# Mutating a minibinder against an Amycolatopsis tetracyclin repressor-like C-terminal domain-containing protein

Target sequence: MPDSGTLRDDLLAYATSLAKYLTSPAGNALDRTLASAGDDPITQQLRDQYWDARYAQPGQIAAWAVKRGELPEATDPRFVLELLVAPPHFRIVLTREPLDPDLPARIVDALLHGLLPAADGPPRSRLS

Starting minibinder: MKEKDKIKARVLKFVKVALRAAKDHPTDKEDILIALEPLLVFAKDLPDDDEIRKAIQEIKKRAQ

Predicted starting complex, target first:
């Protein structure tokens, strides 16, 4: 698991690796096979086992960030992970769009900073 | 059919998908093996002639 010393770098490394995997023929085929498999208990057990193992390391990134104070204490590390991984799956596996090489960075920056205009744009505060 | 046999059949399905992808795209096989690691627990006690073990060994071979 990447340990670059910053939350952004760790999330970006994971999202970049995920996007590469999902665009690979094998990664695409495996994820589609899991997603299209039935809902019987055996298949659900295998799907759960696959996802739990696959995402254990990135879940730790978010949990460490909470412990270090880089994310709010009330942060749910599983929800951070879900926000990180859902857009690549939607675009690459479900809608089958081409890889946008900027997608990992766009996901991570939206996750960490939101979508509102950045504070480092035109000066907005005026001392009254 | 025993529950273990049903689980093995399901795992073999995913491993066979991975094997075809590795055959068709040999540069992906390291990523394929990483993706299969969560499922390899079922293969560690299998005999050498088991279909799952054979498929994993074939993925590990270099495509030439």
């Amino acid at each position: 698991m990447p340990d670059s010393g910053t939350l952004r770098d760790d999330l970006l490394a994971y999202a970049t690796s995920l996007a590469k995997y999902l665009t690979s023929p094998a990664g695409n085929a495996l994820d589609r096979t899991l997603a299209s498999a039935g809902d019987d208990p055996i298949t659900q057990q295998l799907r759960d086992q696959y996802w739990d193992a696959r995402y254990a390391q990135p879940g730790q990134i978010a949990a460490w960030a909470v412990k270090r104070g880089e994310l709010p204490e009330a942060t749910d590390p599983r929800f951070v992970l879900e926000l990180l991984v859902a857009p690549p799956h939607f675009r690459i596996v479900l809608t089958r769009e081409p890889l946008d090489p900027d997608l990992p960075a766009r996901i991570v920056d939206a996750l960490l900073h939101g979508l509102l205009p950045a504070a480092d744009g035109p000066p907005r505060s005026r001392l009254s | 059919m025993k529950e273990k046999d049903k689980i093995k059949a399901r795992v073999l399905k995913f491993v066979k998908v991975a094997l075809r992808a590795a055959k068709d795209h040999p540069t992906d096989k390291e990523d394929i093996l990483i993706a299969l690691e969560p499922l390899l627990v079922f293969a560690k006690d299998l005999p050498d002639d088991d279909e799952i073990r054979k498929a994993i060994q074939e993925i590990k071979k270099r495509a030439q």

All structures and binding effects described here were predicted by computation, and none was measured.

## Trial 1: R10P and K13F

R10P with K13F lowered predicted affinity relative to the starting design, the first incumbent. In helix 1, Arg10 had formed a salt bridge with target Asp40 and a hydrogen bond to Thr43, while Lys13 only grazed target Thr33. The variant could not be placed reliably. Proline can make neither polar bond and distorts helices, a plausible cause.

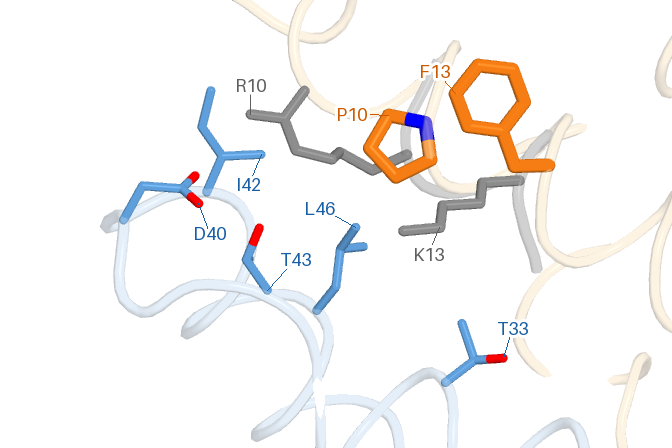
R10P and K13F overlaid on the earlier pose near target Thr33, Asp40 and Thr43, with old side chains gray, new ones orange and target residues blue. Each close-up shows one of several predicted models, with close polar atoms joined by dashes; the discussion ignores those that don't recur across predictions.

## Trial 2: F14L, H25Q and I34E

Predicted binding was essentially unchanged by F14L, H25Q and I34E, so the incumbent stayed. Leu14 retained the phenylalanine's hydrophobic contacts with target Leu30, Thr33, Leu34 and Leu46, and Gln25 still lay against target Pro25. In helix 2, Glu34 added a hydrogen bond to target Ser17, without evident net benefit.

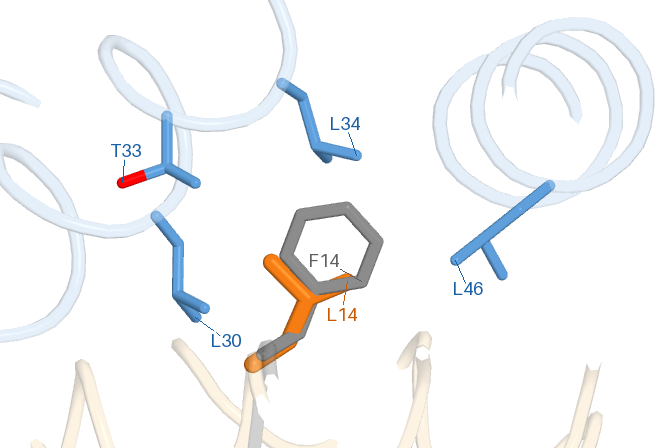
F14L beside target Leu30, Thr33, Leu34 and Leu46.

## Trial 3: I7L and A18T

The variant carrying I7L and A18T was a poorer predicted binder and was discarded. Both positions lay in helix 1, where Ile7 had brushed target Ile42 and Gln45, and Ala18 target Leu30. The new pose was uncertain, and such marginal contacts did not explain the loss.

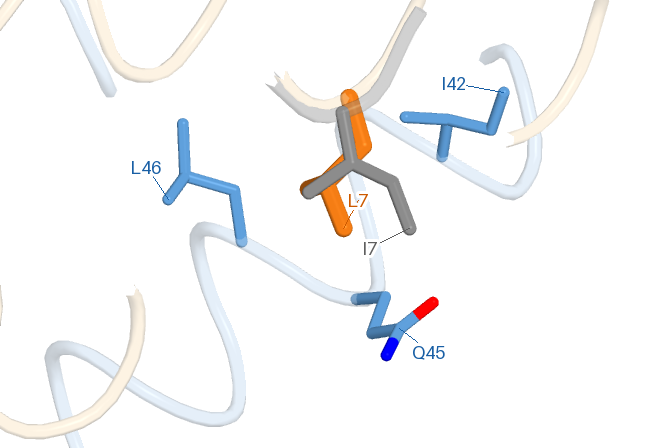
I7L near target Ile42, Gln45 and Leu46.

## Trial 4: I34E and F42L

Combining I34E with F42L reduced predicted binding, leaving the incumbent in place. Binder Ile34 had lacked a steady partner, whereas Phe42 had rested on target Leu46 and Gln49. The smaller leucine may have covered this surface less well, but no dependable pose emerged.

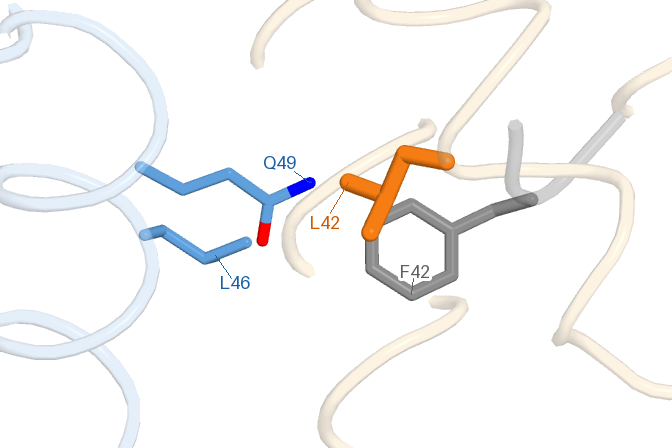
F42L overlaid on the earlier pose beside target Leu46 and Gln49.

## Trial 5: A18T and H25Q

With A18T and H25Q, predicted affinity increased, and this variant became the incumbent. Thr18 packed against target Ala26, perhaps filling space that alanine had left, while Gln25 preserved the contact with target Pro25. In the binder's loop, Thr27 also reached Pro25, and Asp28 gained a salt bridge to target Lys20. Each mutation had appeared in a rejected variant, so neither could take sole credit.

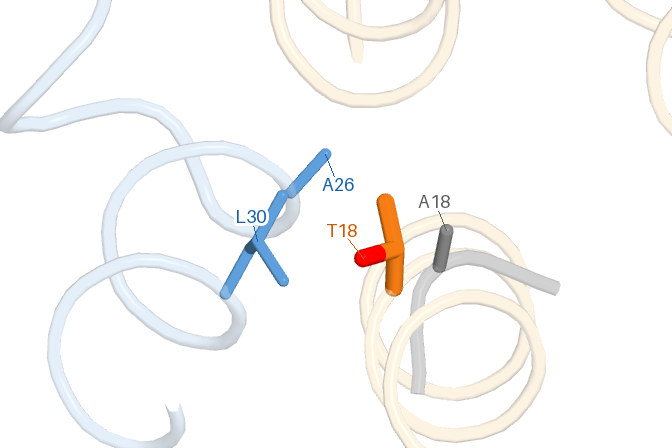
A18T beside target Ala26 and Leu30.

## Trial 6: K13S and Q25D

Predicted affinity was far lower after K13S and Q25D, and both were dropped. Lys13 had been peripheral, but Gln25 had lain against target Pro25. A shorter, charged aspartate may suit that nonpolar ring poorly, although the binding mode was left unresolved.

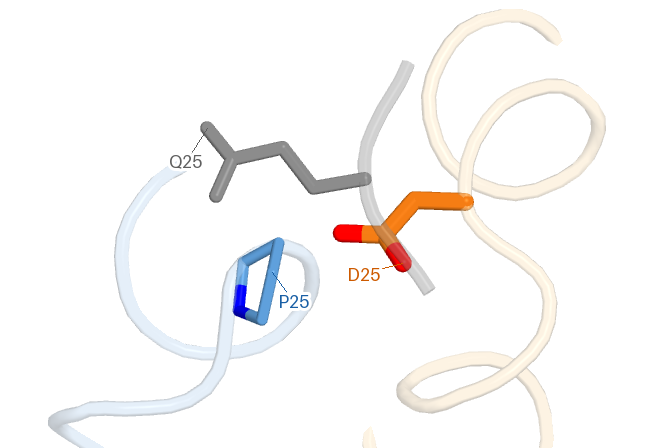
Q25D overlaid on the earlier pose beside target Pro25.

## Trial 7: P26F, A35Y and F42Y

P26F, A35Y and F42Y gave a much poorer predicted binder, which was rejected. Binder Pro26 had skimmed target Pro25, Ala35 had sat against target Tyr21, and Phe42 against target Leu46. No reliable complex was obtained, possibly because tyrosine crowded the space occupied by Ala35.

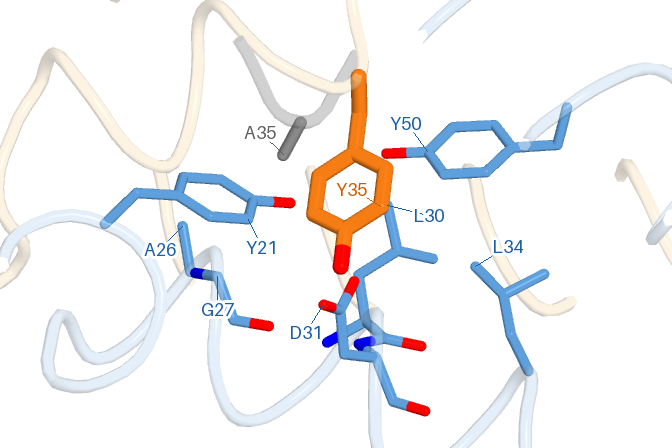
A35Y overlaid on the earlier pose near target Tyr21, Leu30 and Tyr50.

## Trial 8: E3D, I7L and P38D

E3D, I7L and P38D greatly improved predicted binding, and all were carried forward. Asp3 largely withdrew from target Ile42, while Leu7 covered both Ile42 and Leu46. Pro38 had packed against target Tyr50 and Arg54; Asp38 kept the Tyr50 contact, formed a salt bridge with Arg54 and hydrogen-bonded to target Tyr21. This polar pairing, with the removal of a proline from helix 2, offered a likely explanation, though it was not tested separately.

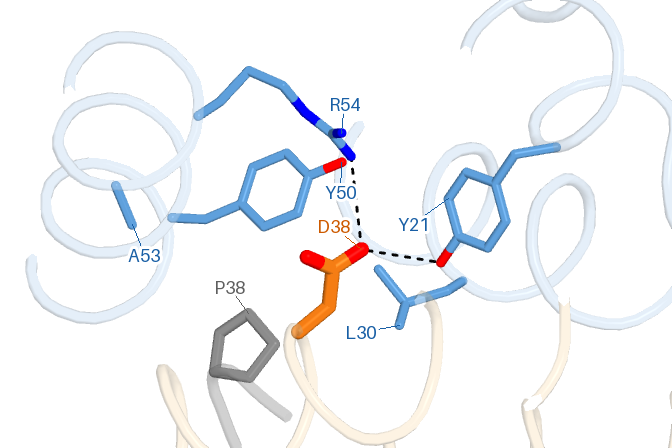
P38D among target Tyr21, Tyr50 and Arg54.

## Trial 9: K6E, Q25F and L39G

Predicted affinity decreased sharply with K6E, Q25F and L39G, so the incumbent stood. The original side chains had contacted target Ile42, Pro25 and Leu30, respectively. The variant's position was uncertain, but glycine would remove a hydrophobic contact and could loosen helix 2.

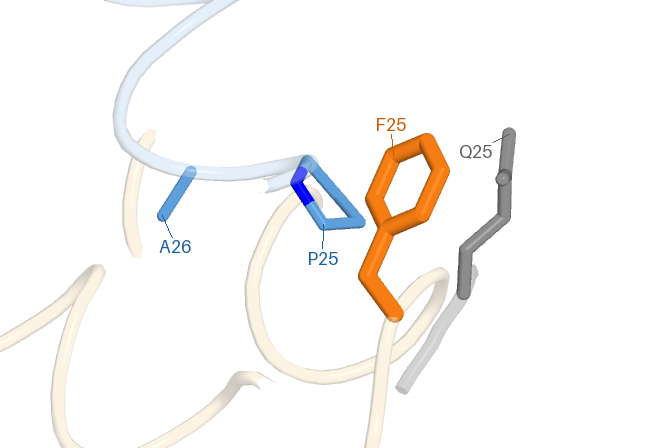
Q25F overlaid on the earlier pose near target Pro25 and Ala26.

## Trial 10: D31W, L39V and F42N

D31W, L39V and F42N, all in helix 2, greatly reduced predicted binding and were not kept. Asp31 had paired with target Lys20, Leu39 had touched target Leu30, and Phe42 had contacted target Leu30, Leu34, Leu46 and Tyr50. No convincing pose remained, perhaps because a charge pair was removed and polar asparagine faced a hydrophobic patch.

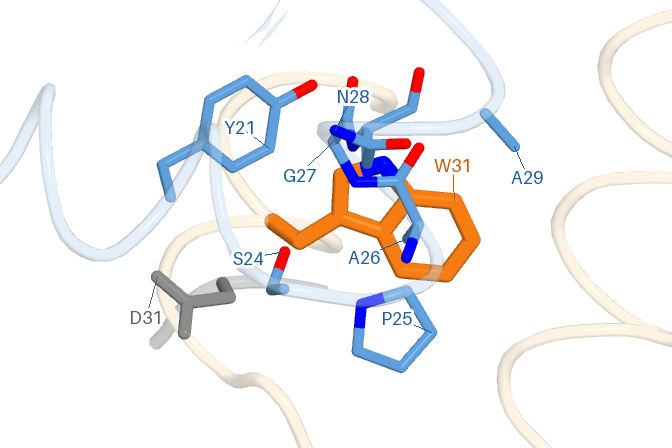
D31W overlaid on the earlier pose near target Tyr21 and Ser24.

## Trial 11: R10E, T27L and D28N

R10E, T27L and D28N produced far lower predicted affinity and were abandoned. Glu10 still touched target Leu46 but lost arginine's bonds to Asp40 and Thr43. Leu27 gave up threonine's hydrogen bond to the backbone of target Ala26, and both Asn28 and Asp31 lost their salt bridges to target Lys20. A new bridge from binder Lys6 to Asp40 apparently could not compensate.

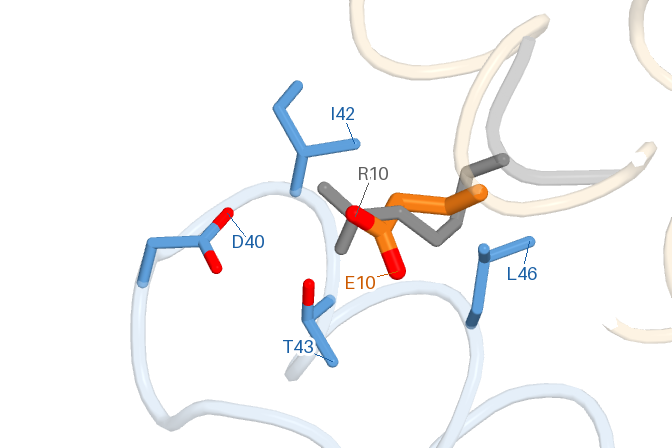
R10E beside target Asp40, Thr43 and Leu46.

## Trial 12: A21F, E30N and A35S

The incumbent was retained over A21F, E30N and A35S, a much poorer predicted binder. Binder Ala21 and Ala35 had fitted against target Pro25 and Tyr21, and Glu30 had hydrogen-bonded to target Ser17. With the pose in doubt, added bulk at position 21 was one possible cause.

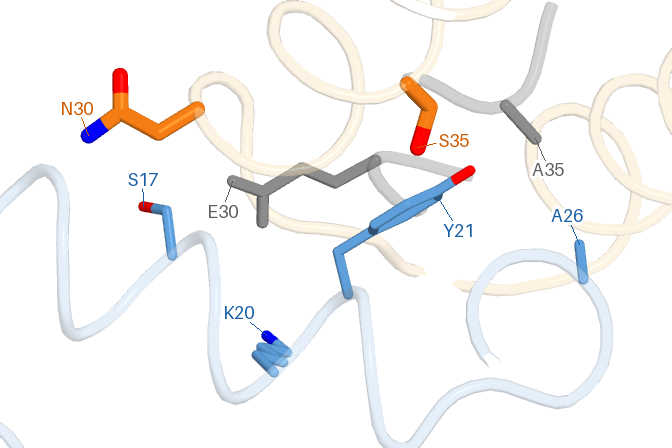
A35S and E30N near target Ser17, Lys20 and Tyr21.

## Trial 13: R10Y and D28W

R10Y and D28W caused a large decrease in predicted affinity and were set aside. No trustworthy pose was found. Neutral aromatic rings could not reproduce the salt bridges to target Asp40 and Lys20, again suggesting that these charges mattered.

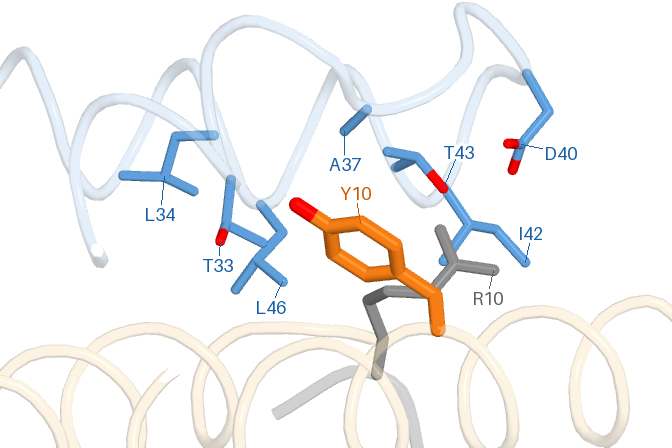
R10Y near target Asp40, Thr43 and Leu46.

## Trial 14: K13E, D38K and K44F

Predicted binding was severely reduced by K13E, D38K and K44F, and the incumbent remained. Lys13 had grazed target Thr33, and Lys44 had contacted target Gln49. Although the pose was unresolved, lysine in place of Asp38 would be expected to repel target Arg54.

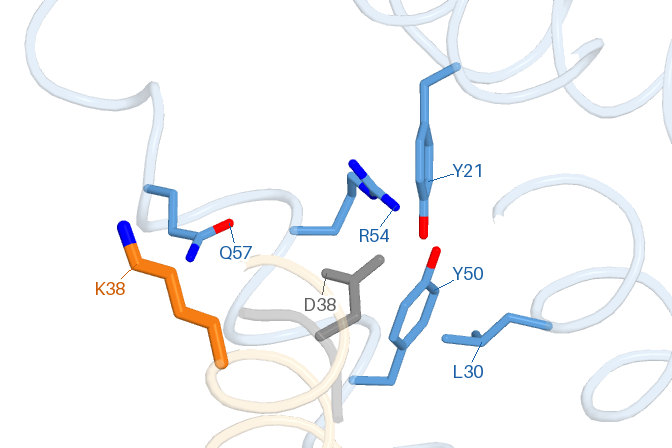
D38K overlaid on the earlier pose near target Tyr21, Tyr50 and Arg54.

## Trial 15: F14L, A21E and E30N

F14L, A21E and E30N left predicted affinity far lower, and none was adopted. The variant had no well-defined pose. Leu14 had been tolerated in trial 2, so suspicion fell on placing a charge against target Pro25 or disturbing the hydrogen bond to target Ser17, as E30N might also have done in trial 12.

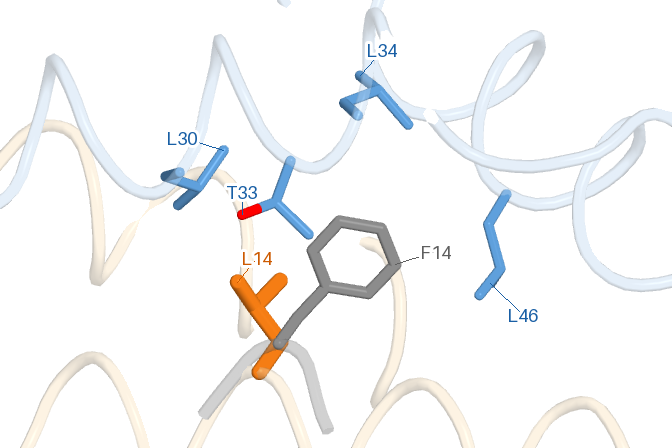
F14L overlaid on the earlier pose beside target Thr33, Leu34 and Leu46.

## Trial 16: K6I, I34E and F42L

K6I, I34E and F42L raised predicted affinity, giving a new incumbent. Ile6 offered target Ile42 a fully nonpolar partner. Glu34 kept the contact with target Tyr21 and joined Asp38 in pairing with target Arg54. Leu42 retained only target Leu46, while binder Phe14 regained target Leu30. I34E and F42L had fared worse in trial 4, so their effect probably depended on K6I or the intervening mutations.

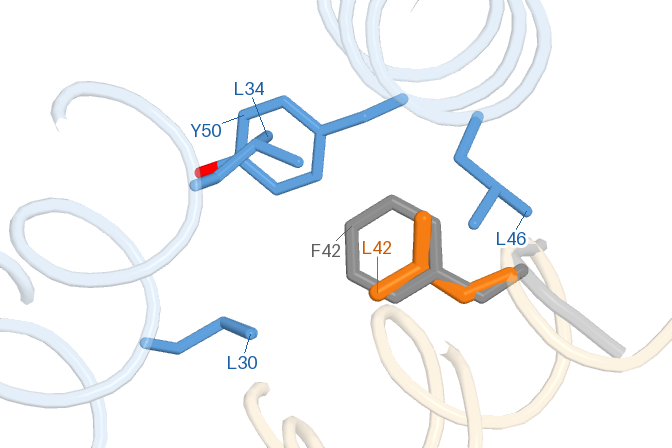
F42L near target Leu30, Leu34, Leu46 and Tyr50.

## What the predictions favor

The trial 16 design was the best overall, a far better predicted binder than the start, with a confidently modelled interface.

Final sequence: MKDKDILKARVLKFVKVTLRAAKDQPTDKEDILEALEDLLVLAKDLPDDDEIRKAIQEIKKRAQ

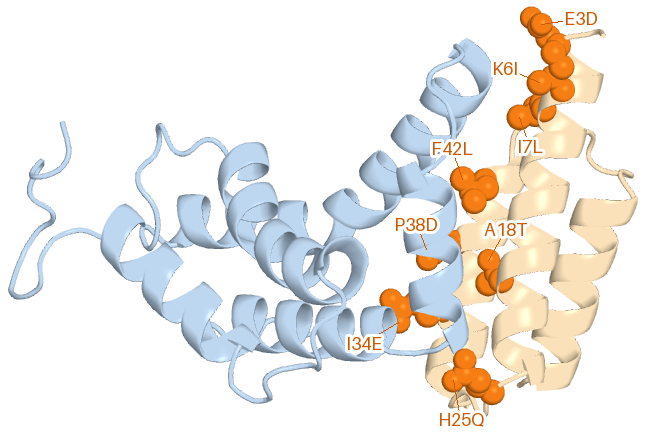
The final complex, with the target pale blue, the binder pale orange and side chains differing from the start as orange spheres.

The predictions favor nonpolar side chains at binder positions 6, 7, 11, 14, 39 and 42, covering target Leu30, Leu34, Ile42 and Leu46. Around this patch, they favor complementary charges: Arg10 for target Asp40, Asp28 and Asp31 for target Lys20, and Glu34 and Asp38 for target Arg54. Compact Thr18, Ala21 and Ala35, together with neutral Gln25, suit the surface around target Tyr21, Pro25 and Ala26.

They argue against removing or reversing those charges, enlarging the close-fitting alanines, placing asparagine on the hydrophobic patch, or introducing proline or glycine into the helices. Because mutations were always tested in groups, each preference remains an inference.